Biochemist: The target is an MBL fold metallo-hydrolase from Bacillales.

Target sequence: MKNRIETFRGSEHFRLNHIADSVIAAIAIPGTGSLGNAAIIDLGDTTVVVDTFSTIQAAEDLKAAAEYLTGNPVSYVINTHWHSDHTSGNQVFIPTAQIISTSTTREIMDSFSRDRLTKYKENMDQMYQAIDELEEQIQQETDEKLKREMAWENASDREFMKMLPNLVHSLPTITFDQLMTIHGSNRSIQLITFGGGHTQSDAIVYIPEDKIAVTGDLVLSKHHPVLTHANPQEWLNILEQVELLDVETIVPGHGEVCSLHELHEVKGYITNIMKIVTEAVQSNRSIDEIEVPKEYHDWYFTTYFKTNLSKVHAMITKLED

Starting minibinder sequence: MDFKEFKTLTDEDGNEFEVYVYKSDKGIEISLSFEAYLEFRAEFGPDAFKKNPKLKYRLFLNE

Co-folded model of the target and the binder:
Amino acid sequence: MKNRIETFRGSEHFRLNHIADSVIAAIAIPGTGSLGNAAIIDLGDTTVVVDTFSTIQAAEDLKAAAEYLTGNPVSYVINTHWHSDHTSGNQVFIPTAQIISTSTTREIMDSFSRDRLTKYKENMDQMYQAIDELEEQIQQETDEKLKREMAWENASDREFMKMLPNLVHSLPTITFDQLMTIHGSNRSIQLITFGGGHTQSDAIVYIPEDKIAVTGDLVLSKHHPVLTHANPQEWLNILEQVELLDVETIVPGHGEVCSLHELHEVKGYITNIMKIVTEAVQSNRSIDEIEVPKEYHDWYFTTYFKTNLSKVHAMITKLED
Amino acid sequence: MDFKEFKTLTDEDGNEFEVYVYKSDKGIEISLSFEAYLEFRAEFGPDAFKKNPKLKYRLFLNE
């Protein structure tokens, strides 16, 4: 596998990071229609892919990389959660691979995600209009970091829209509830869920021999977490359970390959947002005008901080009703 | 139109879509999923953001 990375044709959608003899991270390149990361795991006698990007072309490149680098077909695709930037490429791997998720993730994909894809396909003109309107706002933005990040998101959304007519909703065909182990000739992997933190149900892929976890969006590296579908307290509880695993290296859902250091930064971020909002509500103060803390100024996609404040505020005030 | 306190949109089937509203130095910003944006347009018309120059939006995809 290691010798073949230098001869792979490459992709415009992701970079390959060889992090162990059996494990390659596929790190999404912003603005190319890839948002979330993927991973390639060589079991010796077969290949596992974790998550499938946002577009058909990115997933085709991922499949090509996986099969070329390992010398084996992809037999399994693991979906860490239901979000489209981790699942939209699933169609590229069937019927030769089985797609695996938690039961809850499959249920959401077979309901909410299916309905949403139908709604997107029925409203493509309005969605292109939104992207075009946002392009005008981006051109007027004077903060260069914010402008660049908005442009990356808008470009990725445009790439998703180009593929949307050809996207085929492709469900997991194998499910697990807590723990599943896949045994290959050279490596075994554990599929684990501790519950739902980032979404209603989040899976990780743990490779005990390599001390590697592929976490989906439970861990991000220098990216603002997104709380729009989250349970913040359960997310903190899940991260504490991940800390109990013997992990040295993490493939995050977004950003560069990282470690428990970045897991702790995500814990701190969620704790800080919950504290900020709780204190504001208890003091009858508005969350308007709250600035991004300096410690997060170099994190990607700063606009999610304010979205996250608003989400947590809605959660806390709804509970007090 | 005052979006400061606007927090949910509801479609004909009763599905709720959260709208995240916050103040910035540029006015009022609204963070929307594509679903929420579609419902926003259905309720307020395609020109709502053009008619309200201090009202801006951000779209997010699936996070």

Structural biologist: Every structure and every effect on binding described here comes from computation, not from measurement.

Biochemist: The first step is E63S, at the binder's C-terminus. What happens?

Structural biologist: Predicted affinity is far lower. E63 hydrogen-bonds to target H254, despite lying near the acidic D85 and D217. With serine, the binder has no reliable placement on the target. Serine may be too short to fill this site, even though it removes a like charge. The starting design remains the parent sequence.

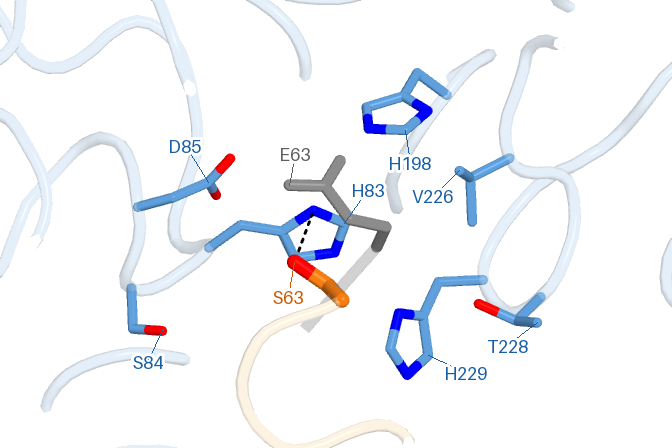
E63S beside target H83, D85 and T228, with the old side chain gray, the new one orange and target residues blue. Dashes in these pictures mark polar contacts in a single prediction; the text follows the consensus of the predictions, so the two can differ.

Biochemist: What about E18Q in the binder's second strand, with K26I and E63F in loops?

Structural biologist: The set is predicted to be strongly deleterious and is dropped. In the parent sequence, E18 forms a salt bridge with target K311, and K26 another with target E141. Neutral replacements can keep neither, and the modelled complex becomes uncertain. No single mutation can be blamed.

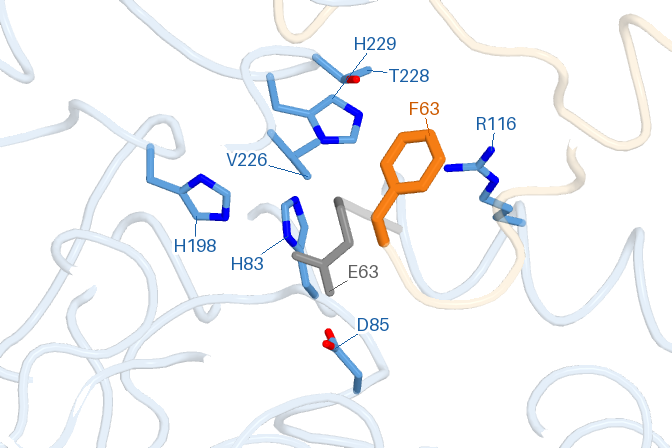
E63F near target H83, R116 and H229.

Biochemist: And F60N, in the fourth strand, together with E63L?

Structural biologist: That variant is predicted to bind more weakly, so the parent sequence stays. The F60 ring rests against target T228 and Y304, and a small, polar asparagine would plausibly cover them less well. However, the variant's position is unresolved, and E63L may contribute.

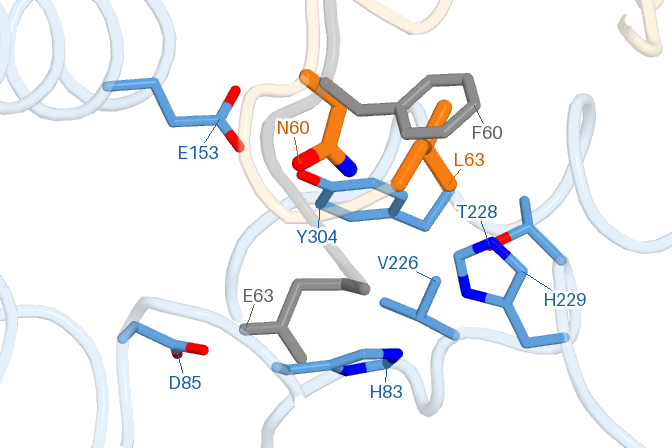
E63L and F60N, laid onto the earlier design's pose, with target H83, T228 and Y304.

Biochemist: Suppose those binder positions become F60K and E63R.

Structural biologist: Predicted affinity is lower, and neither is kept. Arginine might seem suited to the target's nearby aspartates, but the pair yields no dependable complex. Lysine also replaces the ring that touches target T228 and Y304, so the two effects cannot be separated.

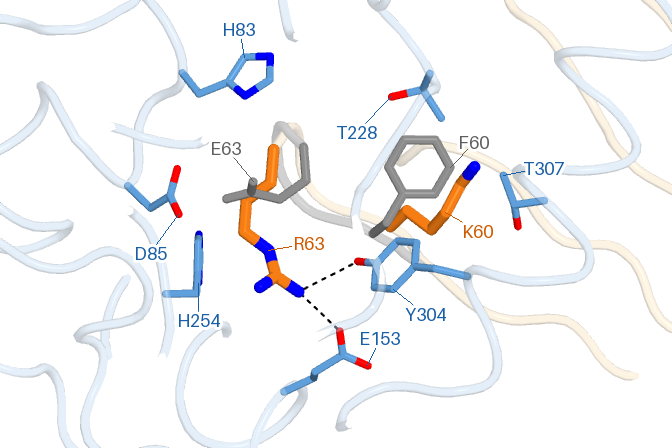
E63R and F60K with target D85, H254 and Y304.

Biochemist: How does E35R, in the binder's helix, fare alone?

Structural biologist: It is predicted to bind far more weakly and is discarded. E35 lies against target R116 and Y120 and forms a salt bridge with R116. The variant finds no convincing orientation, probably because its arginine would face a positive patch formed by target R116 and K119.

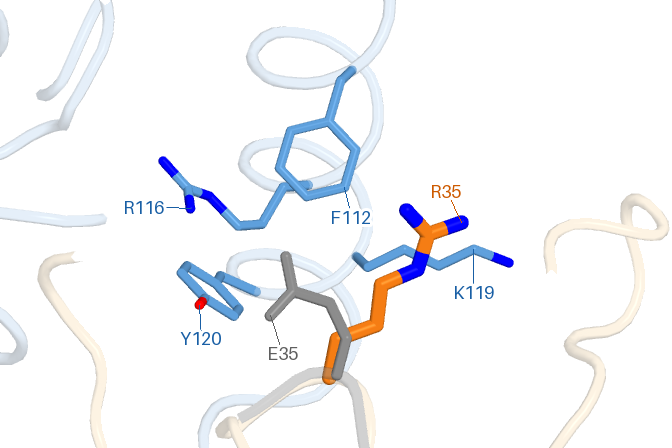
E35R facing target R116, K119 and Y120.

Biochemist: What does N62H do in the binder's C-terminal loop?

Structural biologist: It is predicted to be beneficial. Asparagine makes a backbone hydrogen bond to target H83 and also bonds to S84. Histidine keeps a hydrogen bond to S84, pairs backbone to backbone with it, and nestles against target L35, S84, D85 and F160. A polar ring seems to fill this pocket better while still hydrogen-bonding. Elsewhere, binder K56 gains a salt bridge to target E141, and binder E39 loses one to target K119. N62H enters the parent sequence.

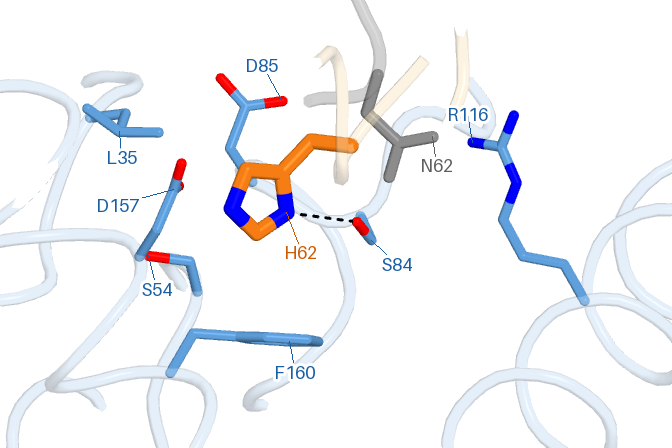
N62H among target L35, S84, D85 and F160.

Biochemist: Now take E18D, Y37S and F60M, spread across the binder's sheet and helix.

Structural biologist: Predicted affinity falls sharply, so all are left behind. E18 pairs with target K311, Y37 touches target A130 and hydrogen-bonds to E133, and F60 contacts target T228. Shortening the acid and removing both rings could weaken several patches at once, though the model is too uncertain to show which matters.

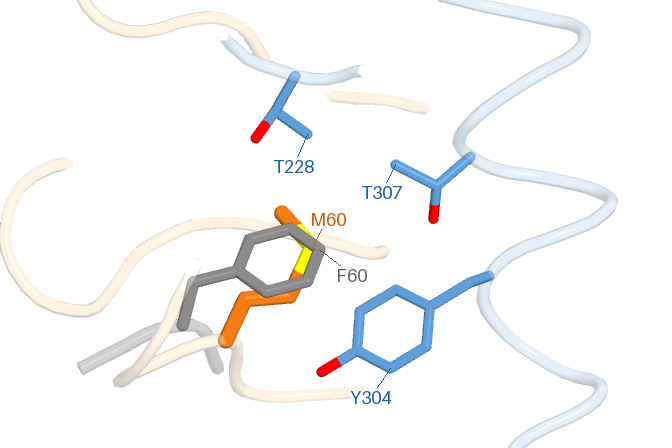
F60M beside target T228, Y304 and T307.

Biochemist: What about V21I and R58L, in the binder's second and fourth strands?

Structural biologist: Together they are predicted to be highly deleterious, and the parent sequence is unchanged. V21 bonds to target S310 through its backbone, which isoleucine could in principle preserve. R58 here forms a salt bridge with target E153, hydrogen-bonds to T303 and leans on Y304. Leucine cannot make those polar contacts, but with no settled complex, V21I is not cleared either.

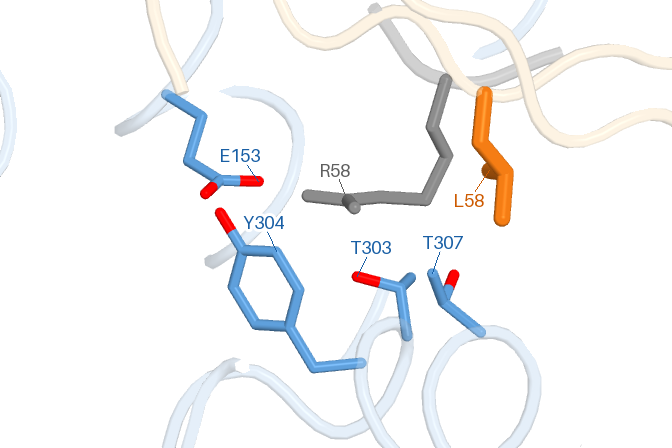
R58L near target E153, T303 and Y304.

Biochemist: How about L38F in the helix, with E63D at the terminus?

Structural biologist: This pair is predicted to bind more weakly and is not retained. L38 touches target K119, N123 and Q126; phenylalanine adds Y120 and M127, while binder F34 loses N123 and Q126. E63, now against target H83 and V226 with a backbone bond to R116, gives way to an aspartate that contacts W82, H83 and H229 and forms a salt bridge with R116. The added contacts do not explain the decline, although the larger ring may crowd F34.

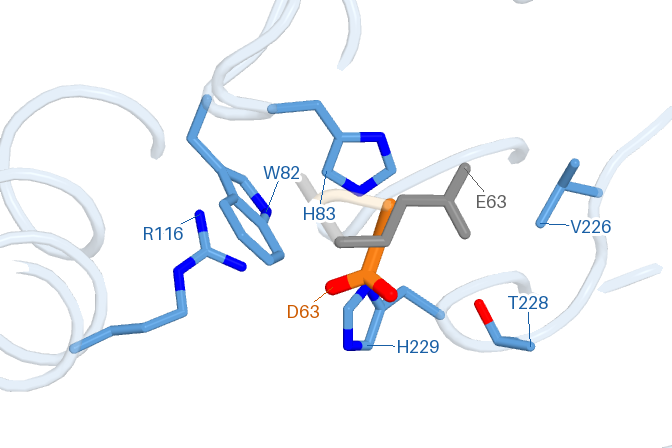
E63D with target W82, H83, R116 and H229.

Biochemist: What comes of K4A near the binder's N-terminus and R41W in its helix?

Structural biologist: Predicted affinity is much lower, so both are dropped. K4 forms a salt bridge with target D288. R41 forms one with target E133 and hydrogen-bonds to Q126 and Q129. The variant has no trustworthy docking arrangement. Losing either positive charge could be responsible, as could a bulky tryptophan on that polar surface.

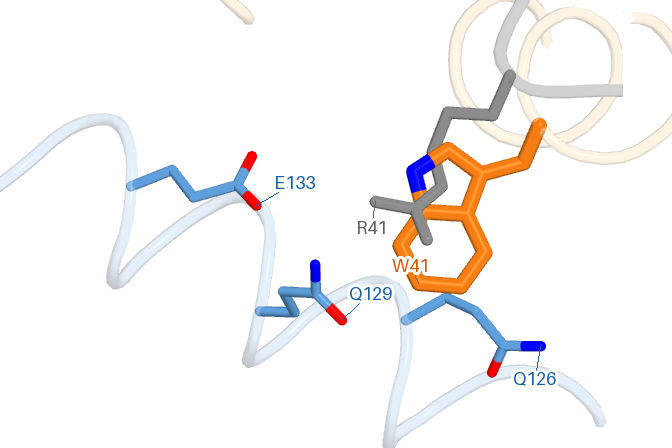
R41W beside target Q126, Q129 and E133.

Biochemist: Consider D2K near the N-terminus, plus K56R and Y57F in the fourth strand.

Structural biologist: The combination is predicted to be neutral and is not carried forward. Binder position 2 has no stable contact either way. R56, like lysine, touches target Q137 and pairs with E141. Y57 hydrogen-bonds to target E133 and the A130 backbone and touches L134. Phenylalanine gives up those bonds but lies along A130, E133, L134 and Q137, with a backbone bond to Q137. That may be an even trade.

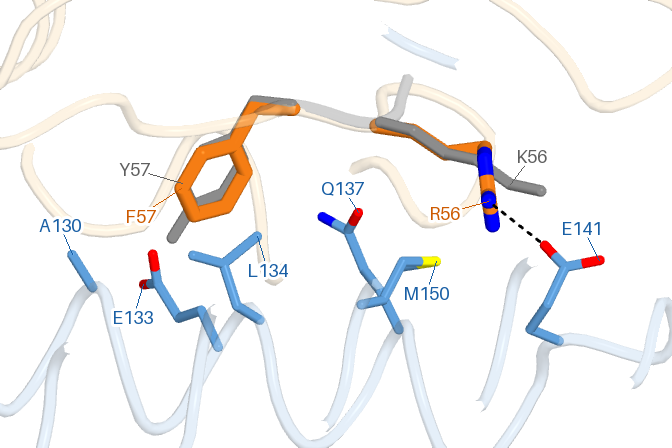
Y57F and K56R with target L134, Q137 and E141.

Biochemist: And Y57F with T8F in the first strand and D25K in a loop?

Structural biologist: This variant is predicted to bind more tightly. Binder F57 makes the same exchange as before, and position 8 has no lasting contact before or after. K25 gains a backbone hydrogen bond to target E289, where aspartate had no steady partner; a positive residue may also suit that acidic loop. The gain comes even though binder E35 loses its salt bridge to target R116. No mutation is isolated, and all three join the parent sequence.

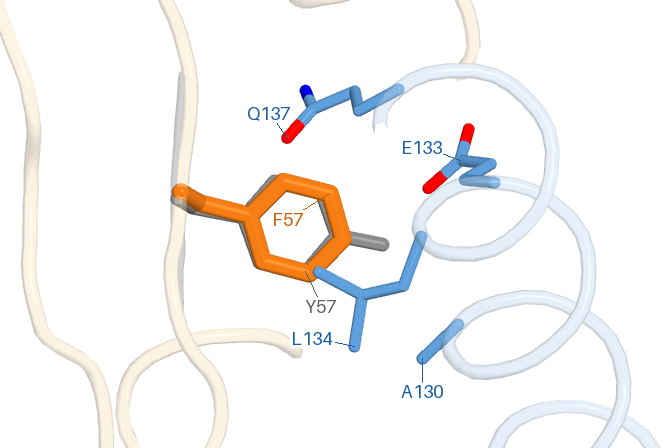
Y57F along target A130, E133, L134 and Q137.

Biochemist: What is the effect of F6A in the first strand with R41K in the helix?

Structural biologist: Predicted affinity is higher, and both are kept. Binder position 6 makes no consistent contact as either residue. In this parent sequence R41 hydrogen-bonds to target Q129, whereas lysine forms a salt bridge with target E133. Binder L55 also gains a backbone bond to target Q137. The charge pair is a plausible reason, but F6A could act indirectly.

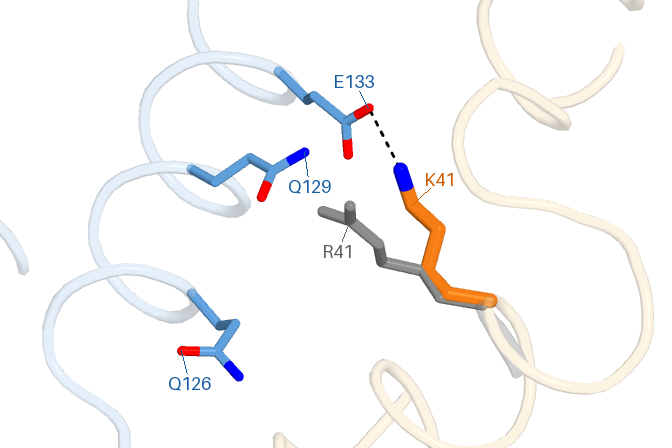
R41K near target Q126, Q129 and E133.

Biochemist: What about K7F alone, in the binder's first strand?

Structural biologist: It is predicted to be beneficial and goes into the parent sequence. Direct contacts do not explain this: lysine only grazes target A314 and T317, and phenylalanine has no persistent partner. Nearby, though, binder E5 settles against target I287 and makes a backbone bond to S310, despite approaching the acidic D288. Phenylalanine favors strand structure and may help position this edge of the sheet.

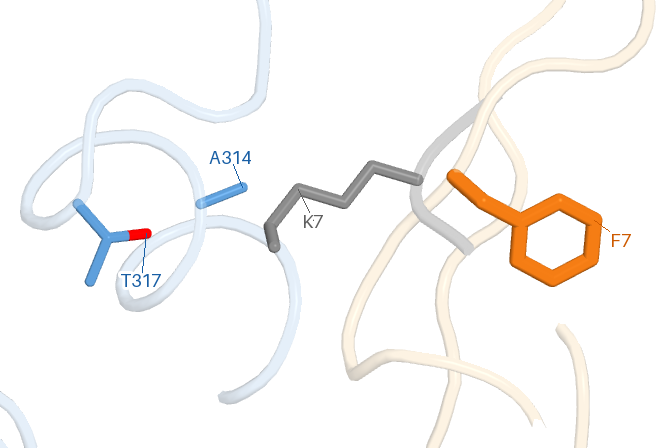
K7F with target A314 and T317.

Biochemist: How does E18G, in the second strand, turn out?

Structural biologist: The variant is predicted to bind much more weakly and is rejected. E18 now sits near target E320, so removing its charge might look helpful. But glycine makes no steady contact, and binder F8, V21 and Y22 lose contacts with target E320, S310 and L309, respectively. Glycine's flexibility probably loosens the strand that presents this face.

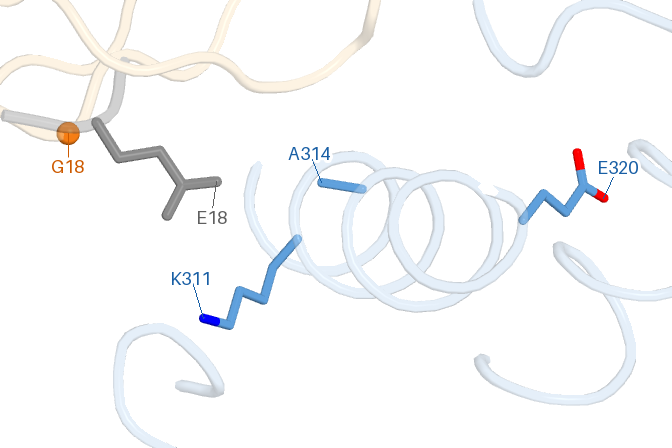
E18G near target K311, A314 and E320.

Biochemist: Take E5P, L61I and E63L, in the loops at the binder's two ends.

Structural biologist: Predicted affinity is about the same, so the parent sequence stands. P5 keeps target H313 but loses I287 and the backbone bond to S310, while removing a like charge near D288. I61 retains leucine's contacts with target Y120, M127 and D157 and adds F160. L63 loses a hydrogen bond to target T228 but still touches H83 and V226 and keeps the backbone bond to R116. An acid at position 63 is apparently not essential in this setting.

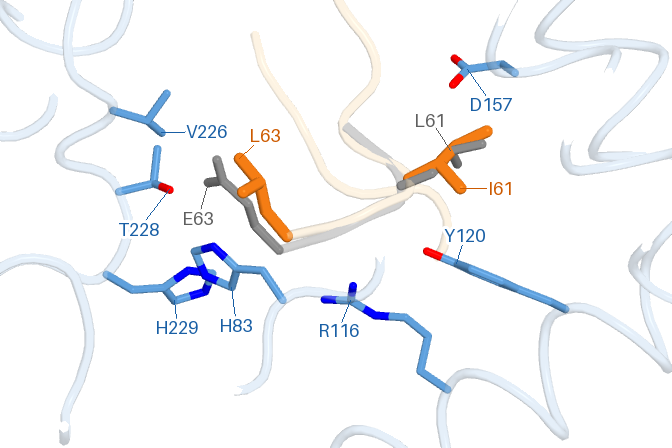
L61I and E63L with target H83, Y120, D157 and V226.

Biochemist: And L61I by itself?

Structural biologist: It is predicted to be neutral and is not adopted. Isoleucine keeps the backbone bond to target Y120 and the contacts with Y120 and D157, while exchanging M127 for F160. Either branched hydrophobic side chain seems to fit.

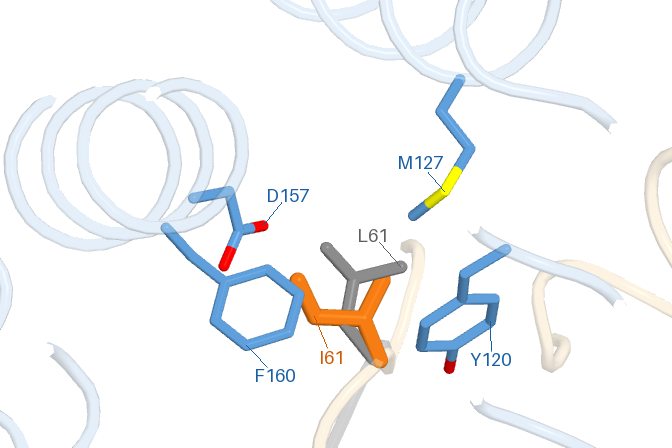
L61I among target Y120, M127, D157 and F160.

Biochemist: Which design comes out best overall?

Structural biologist: The one carrying F6A, K7F, T8F, D25K, R41K, Y57F and N62H. It is predicted to bind far more tightly than the starting design, with a confidently modelled interface.

Final sequence: MDFKEAFFLTDEDGNEFEVYVYKSKKGIEISLSFEAYLEFKAEFGPDAFKKNPKLKFRLFLHE

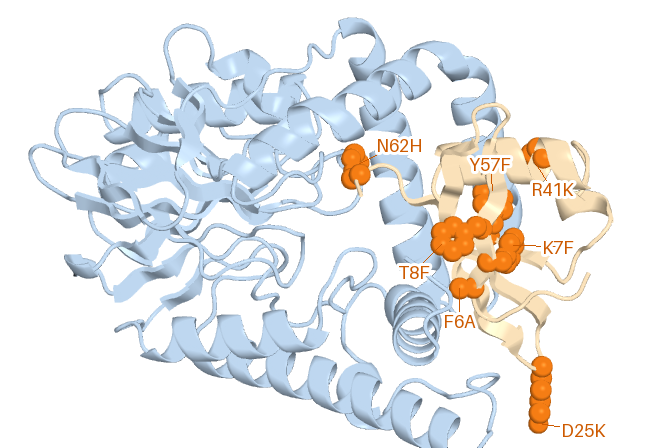
The final complex, with the target pale blue, the binder pale orange and side chains that differ from the start as orange spheres.

Biochemist: So what does this target want from a binder?

Structural biologist: The predictions favor a polar ring, histidine, at binder position 62, in the pocket by target S84 and F160. Beside it, position 61 accepts leucine or isoleucine against target Y120, and position 63 takes glutamate or, in one combination, leucine.

On the binder's helix, they favor an acid at 35 facing target R116 and a positive residue at 41 near E133. Binder F34, Y37, F57 and L59 cover the target from Y120 to Q137, and K56 pairs with target E141, although these contacts are not tested singly. Binder Y20, V21 and Y22 hold the target helix around S310, apparently helped indirectly by phenylalanine at 7.

The clearest things to avoid are arginine at binder position 35, glycine at 18 and serine at 63. Replacing F60 or R58, enlarging L38 or putting tryptophan at 41 also accompanies weaker predicted binding, but only alongside other mutations, so those warnings are less certain.